# Side-chain changes in a minibinder against a Microbacteriaceae cupin protein

The target was the (S)-ureidoglycine aminohydrolase cupin domain-containing protein from Microbacteriaceae, possibly a single domain of it.

Target sequence: MTQHVAVTDVFERIADAGPLQAPLGTSTTGPTQTWLEEFTSDSEKGVHTGFWRCDPGVSEWDFAEIGEVIHVLRGRMTVTEQGGEPVALGPGDVASFPIGWKGTWEITETLEKFYVML

Starting binder: QVRLRRNSPLFREVQRIAEELLREYGIPVDRDSMLFDLAIRRVVRKVLGRRASSEEIQRVKAAVEDYLQR

In silico complex, binder last:
């Protein structure tokens, strides 16, 4: 059964999800507002898709249990794996955070993304 | 590797910690929720010292759901 949504409709209605907190990343620059709209889920396989908005801030991320693939729709961020080089991401970019990825997300302009966790 | 059986002390510890974290963060107990799934997986990994199998995760989720429906 096809599930579908228009991306513009999602971000017009996306729900307040409170400050960035566990089990997601850990803010190091104070409370950072997030919004979340889950789309599809296969929780037995640990596969989830959805849409996320997050205001500027710096946070630490540890993808020890499930990885994530993102498609940046708006905003700007820089991600830096521990021991690695920073990678700048903006609208249109896709990035993968496989299991084992641990590092820093720095959001400099309110970020809106589509995600697949797997 | 210790097998995660329903009545084992390790299984009970994972269940207890998962219940506390769900209460602390206010995550809905909903097996289709990404936040619930990730929270459970994180707690189980921390207790076991390794990533849990899908079977282990489903058993913990079922135990948490049963307990919280009481």
């Amino acid at each position: 059964m096809t599930q579908h949504v228009a991306v513009t409709d999602v971000f017009e209605r996306i729900a307040d999800a409170g400050p960035l907190q566990a089990p997601l990343g850990t803010s190091t620059t104070g409370p950072t507002q997030t919004w979340l709209e889950e789309f599809t889920s296969d929780s037995e396989k640990g596969v989830h898709t959805g849409f996320w908005r997050c205001d500027p801030g710096v946070s630490e991320w540890d993808f020890a249990e499930i990885g994530e693939v993102i498609h940046v729709l708006r905003g700007r961020m820089t991600v830096t794996e521990q021991g690695g080089e920073p990678v700048a991401l903006g609208p249109g970019d896709v990035a993968s955070f496989p299991i084992g990825w641990k590092g820093t997300w720095e959001i400099t302009e309110t970020l809106e993304k589509f995600y697949v966790m797997l | 590797q210790v097998r995660l059986r329903r009545n084992s002390p390790l299984f009970r510890e994972v269940q207890r910690i998962a219940e506390e974290l769900l209460r602390e963060y206010g995550i809905p107990v909903d097996r289709d929720s990404m936040l619930f799934d990730l929270a459970i997986r994180r707690v189980v990994r921390k207790v076991l010292g390794r990533r849990a199998s899908s079977e282990e995760i489903q058993r913990v989720k079922a135990a948490v759901e049963d307990y919280l429906q009481r």

All structures and binding effects here were computed, not measured, with a model scoring each interface.

Variant 1. The change p.Leu35Phe, in the binder's second helix, made the design less likely to bind, by the model. Leucine had rested against the target's Pro23, Leu24 and Leu36, and phenylalanine reached the same residues. The flat, rigid ring may have fitted this hydrophobic patch less snugly, and binder Ile27 also lost touch with Pro23.

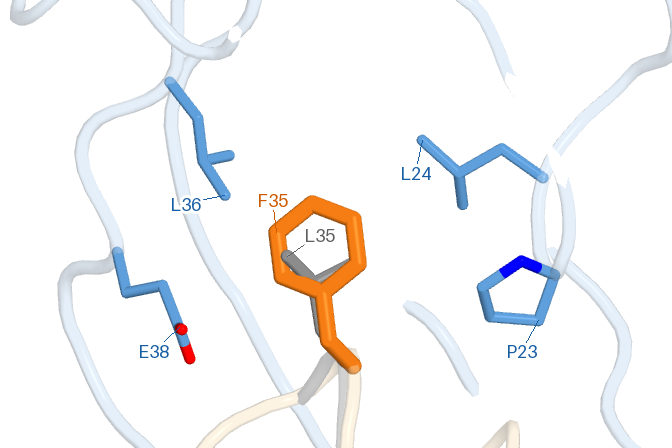
Binder p.Leu35Phe, with the old side chain gray, the new one orange, and target Pro23, Leu24, Leu36 and Glu38 blue. Only one of the repeated predictions is pictured each time, with dashes for its possible hydrogen bonds; a bond that most other predictions lack is treated as absent in the text.

Variant 2. With p.Asp37Gln, in the same helix, the score was far inferior. Aspartate had hydrogen-bonded to target His48, whereas the longer, neutral glutamine only leaned on it. Binder Arg31 also lost its backbone hydrogen bond to target Ser43, suggesting that the disturbance spread.

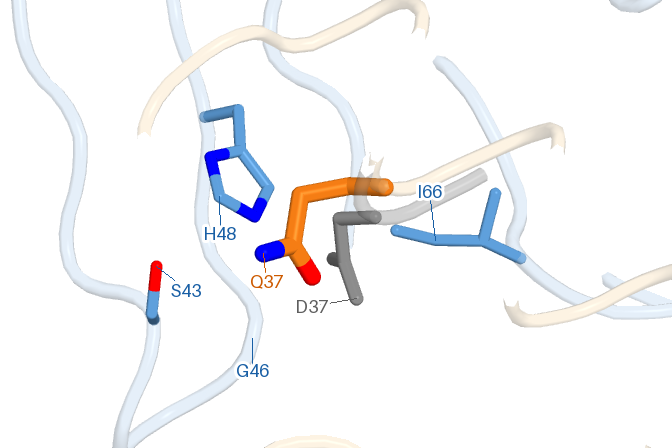
The change p.Asp37Gln beside target Ser43, Gly46, His48 and Ile66.

Variant 3. Introducing p.Leu35His gave an inferior design by the score. Histidine kept leucine's contacts with target Pro23 and Leu24 but not with Leu36. A polar ring was probably a poor match for these nonpolar neighbors.

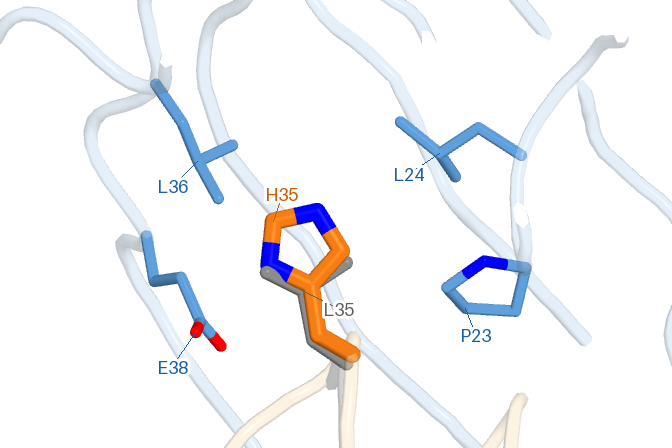
The change p.Leu35His with target Pro23, Leu24, Leu36 and Glu38.

Variant 4. The model rated p.Asp37Thr much less likely to bind. Threonine still touched target His48, but its short, branched side chain did not reproduce aspartate's hydrogen bond. As with glutamine, binder Arg31 let go of target Ser43, and binder Arg41 of target Ile66.

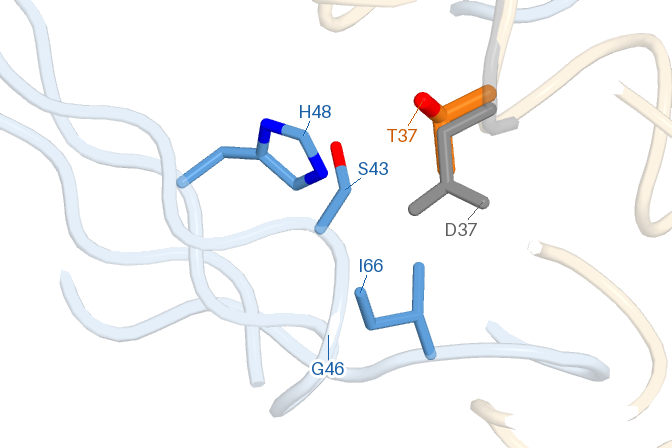
The change p.Asp37Thr near target Ser43, Gly46, His48 and Ile66.

Variant 5. The change p.Asp37Asn was inferior by the score, though less severely than glutamine or threonine. Asparagine, close to aspartate in shape, retained both the hydrogen bond and the packing with target His48. That suggested the bond was valuable and the negative charge added something further.

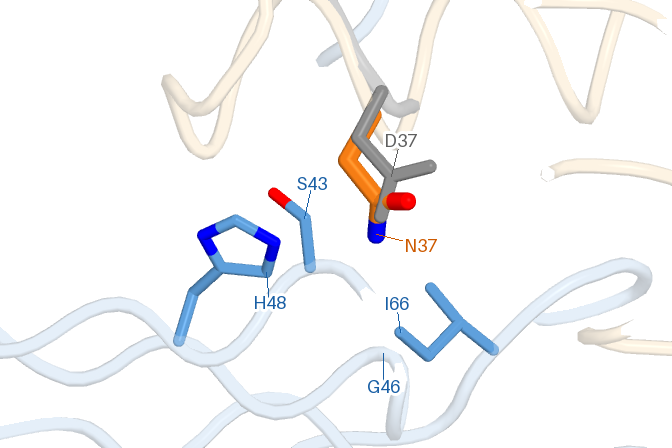
The change p.Asp37Asn alongside target Ser43, Gly46, His48 and Ile66.

Variant 6. After p.Met34Phe, in the second helix, the model judged binding far less likely. Methionine had nestled among target Leu24, Leu36, His48 and Met117, with its backbone hydrogen-bonded to Glu38. Phenylalanine kept all this and added packing against Glu38 and Tyr115, so the extra contact did not help. The stiff ring may have crowded a site that suited a flexible chain.

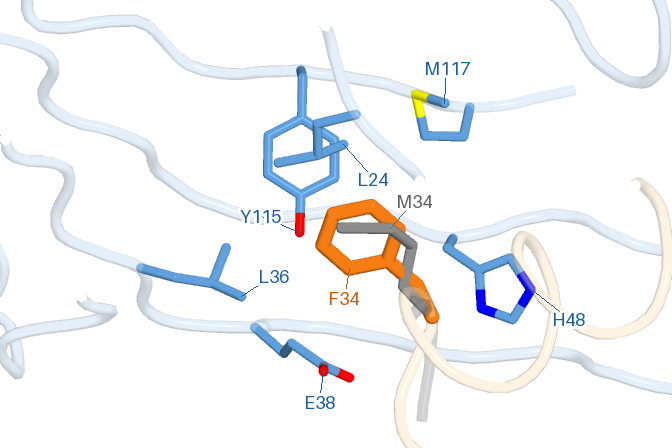
The change p.Met34Phe among target Leu24, Leu36, Glu38, His48, Tyr115 and Met117.

Variant 7. The charge reversal p.Asp37Lys scored as far inferior. The model could not place this binder reliably, so no new contacts could be read. A long, positive side chain was presumably unable to take over aspartate's role as a hydrogen-bond acceptor for target His48.

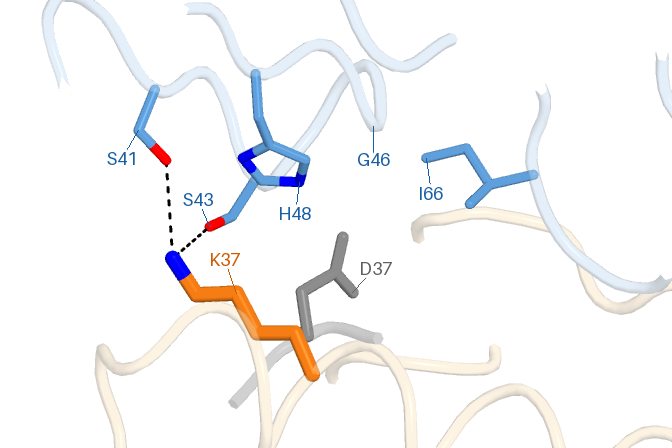
The change p.Asp37Lys with target Ser41, Ser43, Gly46, His48 and Ile66.

Variant 8. With p.Met34Thr, the design was much less likely to bind, by the model. Threonine kept the backbone bond to target Glu38, added a side-chain bond to it and still touched His48, but no longer reached Leu24, Leu36 or Met117. The new polar contact apparently could not repay the lost hydrophobic packing.

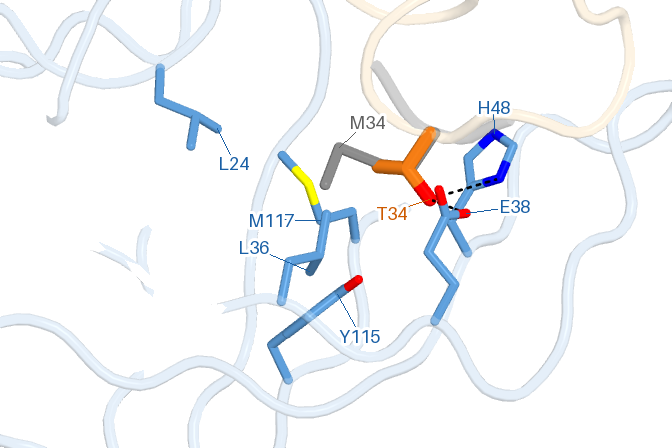
The change p.Met34Thr among target Leu24, Leu36, Glu38, His48, Tyr115 and Met117.

Variant 9. The change p.Gln58Phe, in the third helix, was superior by the score and was carried forward. Glutamine had hydrogen-bonded to the backbone of target Ser43 and touched Glu44; phenylalanine gave up the bond and lay against both residues. Covering this loop with a broad ring may have been worth more than an exposed hydrogen bond. Target His48 also traded its bond with binder Asp37 for a backbone bond with binder Asp32, so the cause of the gain was uncertain.

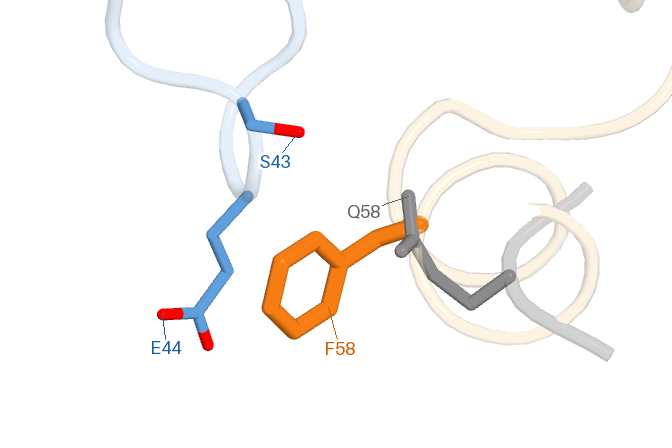
The change p.Gln58Phe next to target Ser43 and Glu44.

Variant 10. Made on the Phe58 design, p.Asp32Met left the binder far less likely to bind, by the model. Asp32, in the loop before the second helix, had made backbone hydrogen bonds with target Ser41 and His48. Methionine merely grazed target Leu36 and Glu38, and binder Arg31 lost its bond to target Ser43. Aspartate may have held the loop in the shape those bonds required.

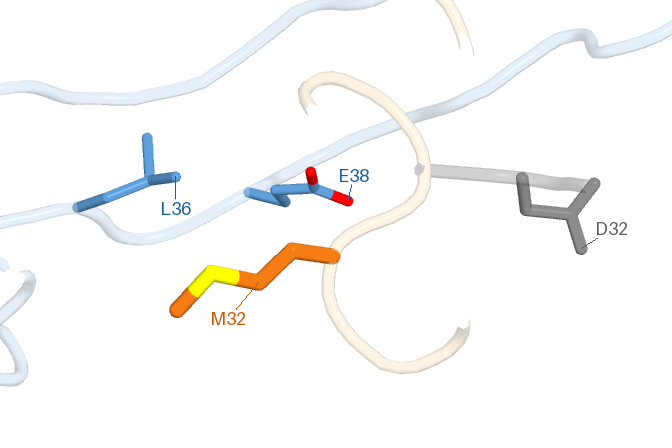
The change p.Asp32Met near target Leu36 and Glu38, with the old binder superimposed on the new pose.

Variant 11. Adding p.Leu21Tyr, in the first helix, made binding more likely by the model, and this became the best design so far. Leucine had made no lasting contact with the target, and tyrosine only brushed Ala22 and Pro23. Nearby, binder Tyr25 moved off target Pro23 and gained packing and a backbone hydrogen bond with Gln21. The benefit may therefore have been indirect, and it came despite binder Arg42 losing its bond to the backbone of target Asp62.

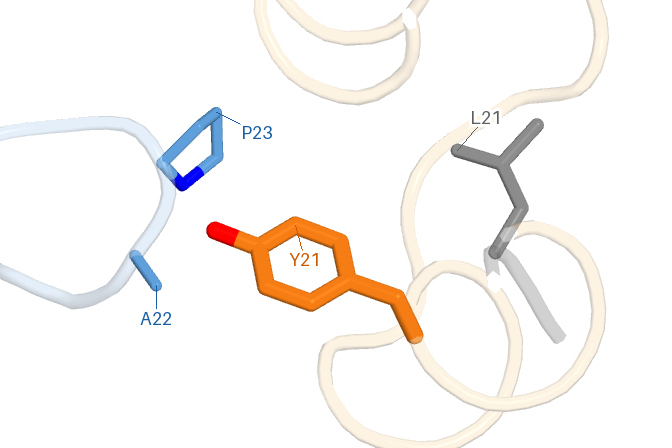
The change p.Leu21Tyr beside target Ala22 and Pro23.

Variant 12. The score for p.Glu55Arg, in the third helix, was comparable to that of the best design so far, so Glu55 stayed. Neither side chain held a contact with the target, which probably explained why reversing the charge mattered so little.

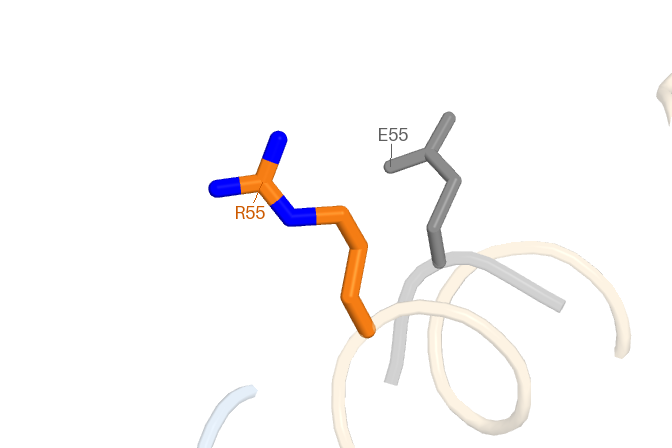
The change p.Glu55Arg, with no target residue near enough to show.

Variant 13. With p.Ser54Ala, the design was about as likely to bind, by the model, and serine was kept. Its hydroxyl, in the third helix, had hydrogen-bonded to the backbone of target Glu44, which alanine scarcely touched. This bond seemed dispensable, perhaps because water could replace it.

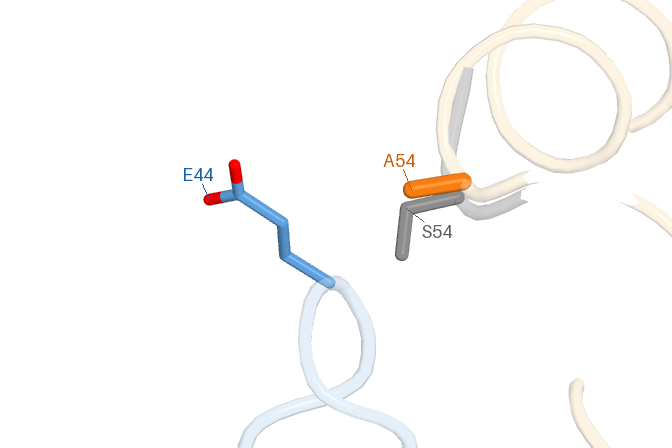
The change p.Ser54Ala next to target Glu44.

Variant 14. The change p.Arg42Ala, in the second helix, proved inferior by the score. Arginine had linked the backbone of target Pro23, through a hydrogen bond, with Glu65, through packing and a salt bridge. Alanine made only faint contact with Glu65. Spanning these target loops appeared to need arginine's reach and positive charge.

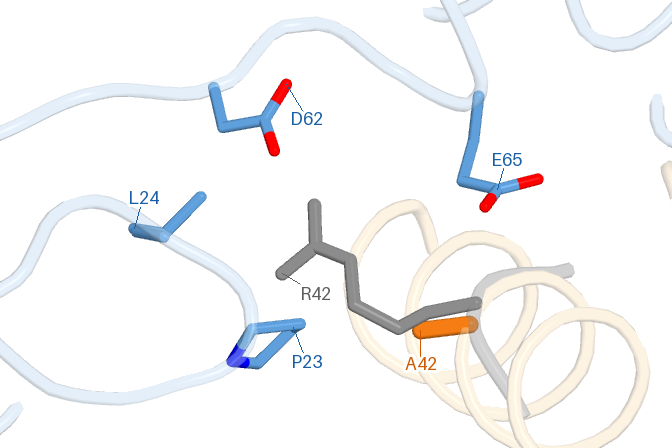
The change p.Arg42Ala with target Pro23, Leu24, Asp62 and Glu65.

Variant 15. By the model, p.Leu35Trp made the design less likely to bind. Tryptophan covered the same target residues as leucine, Pro23, Leu24 and Leu36, while binder Ala39 lost contact with Pro23. Together with phenylalanine and histidine, it suggested that this patch preferred a compact aliphatic side chain to a ring.

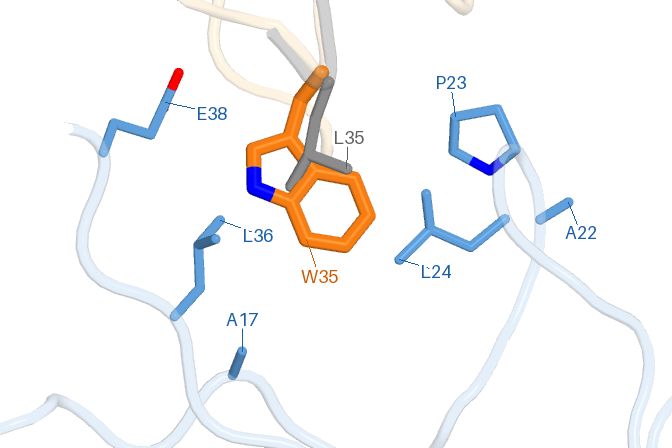
The change p.Leu35Trp among target Ala17, Ala22, Pro23, Leu24, Leu36 and Glu38.

Variant 16. The change p.Leu48Val left the score essentially level and was not kept. Neither residue, late in the binder's second helix, engaged the target steadily, and the smaller hydrophobic side chain seemed to be tolerated.

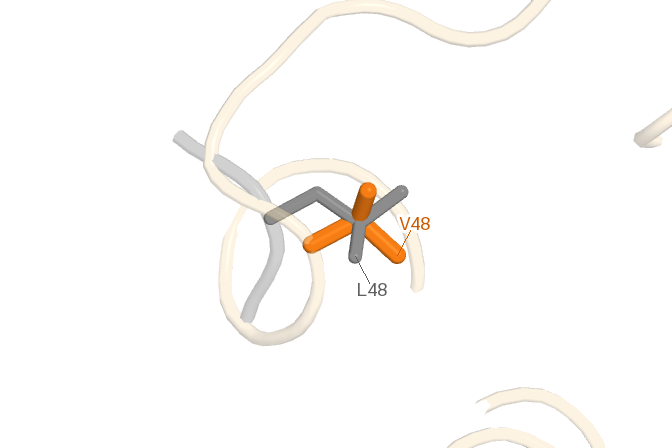
The change p.Leu48Val, with no target residue close enough to draw.

Variant 17. With p.Lys46Glu, also in the second helix, the model found binding neither more nor less likely to any real degree, and lysine remained. Neither residue had a stable target partner, so the charge here probably had little bearing on the interface.

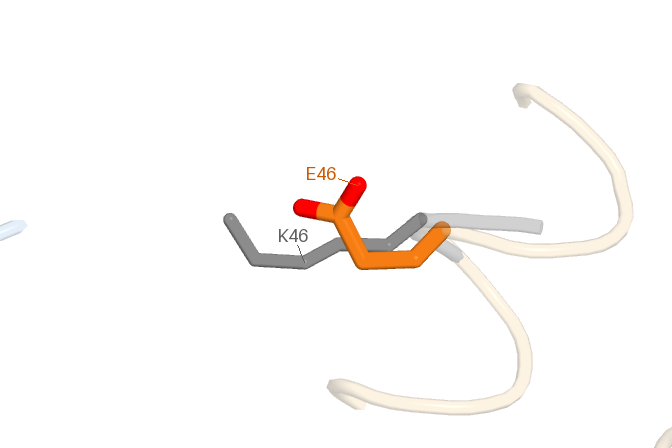
The change p.Lys46Glu, with no target residue within drawing range.

Variant 18. The change p.Tyr25Gln, in the first helix, was inferior by the score. Tyrosine had lain against target Gln21 and Ala22 and made a backbone hydrogen bond with Gln21, whereas glutamine only skimmed them. The aromatic ring probably supplied the broad surface needed to hold this loop.

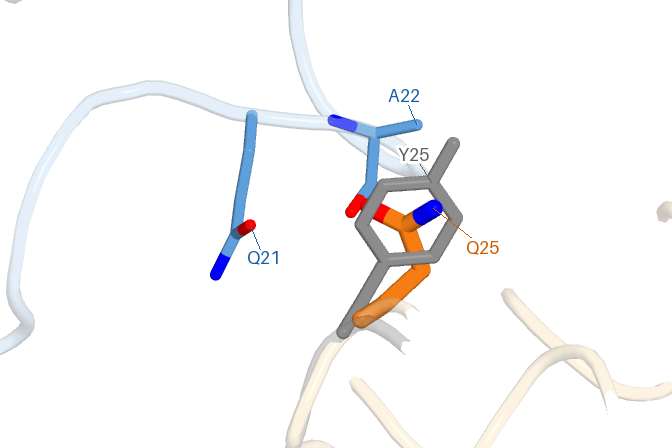
The change p.Tyr25Gln beside target Gln21 and Ala22.

The best design overall was variant 11, combining p.Gln58Phe and p.Leu21Tyr, and by the model it was far more likely to bind than the starting binder. Its confidently predicted interface included the hydrogen bond from binder Asp37 to target His48. Neither new ring was among its steady contacts, however, so both may have helped indirectly.

Final binder: QVRLRRNSPLFREVQRIAEEYLREYGIPVDRDSMLFDLAIRRVVRKVLGRRASSEEIFRVKAAVEDYLQR

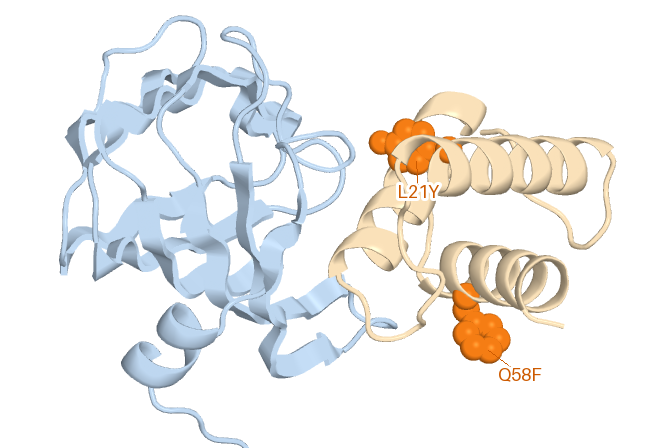
The final complex, with the target pale blue, the binder pale orange and the side chains that differ from the start as orange spheres.

For this target, the predictions favored an interface centered on the binder's second helix. It needed flexible, hydrophobic Met34 against target Leu24, Leu36, His48 and Met117, aliphatic Leu35 on the Pro23 patch, and short, acidic Asp37 facing His48. Long, positive Arg42 paired with target Glu65, supported by Arg41 and Arg45, which were not varied. Around this core, the predictions favored Asp32 in the preceding loop and aromatic side chains at binder positions 21, 25 and 58. They argued against rings at 34 or 35, a small polar residue at 34, methionine at 32, shortening Arg42 and every tested replacement of Asp37. The changes tried at binder positions 46, 48, 54 and 55 made little predicted difference.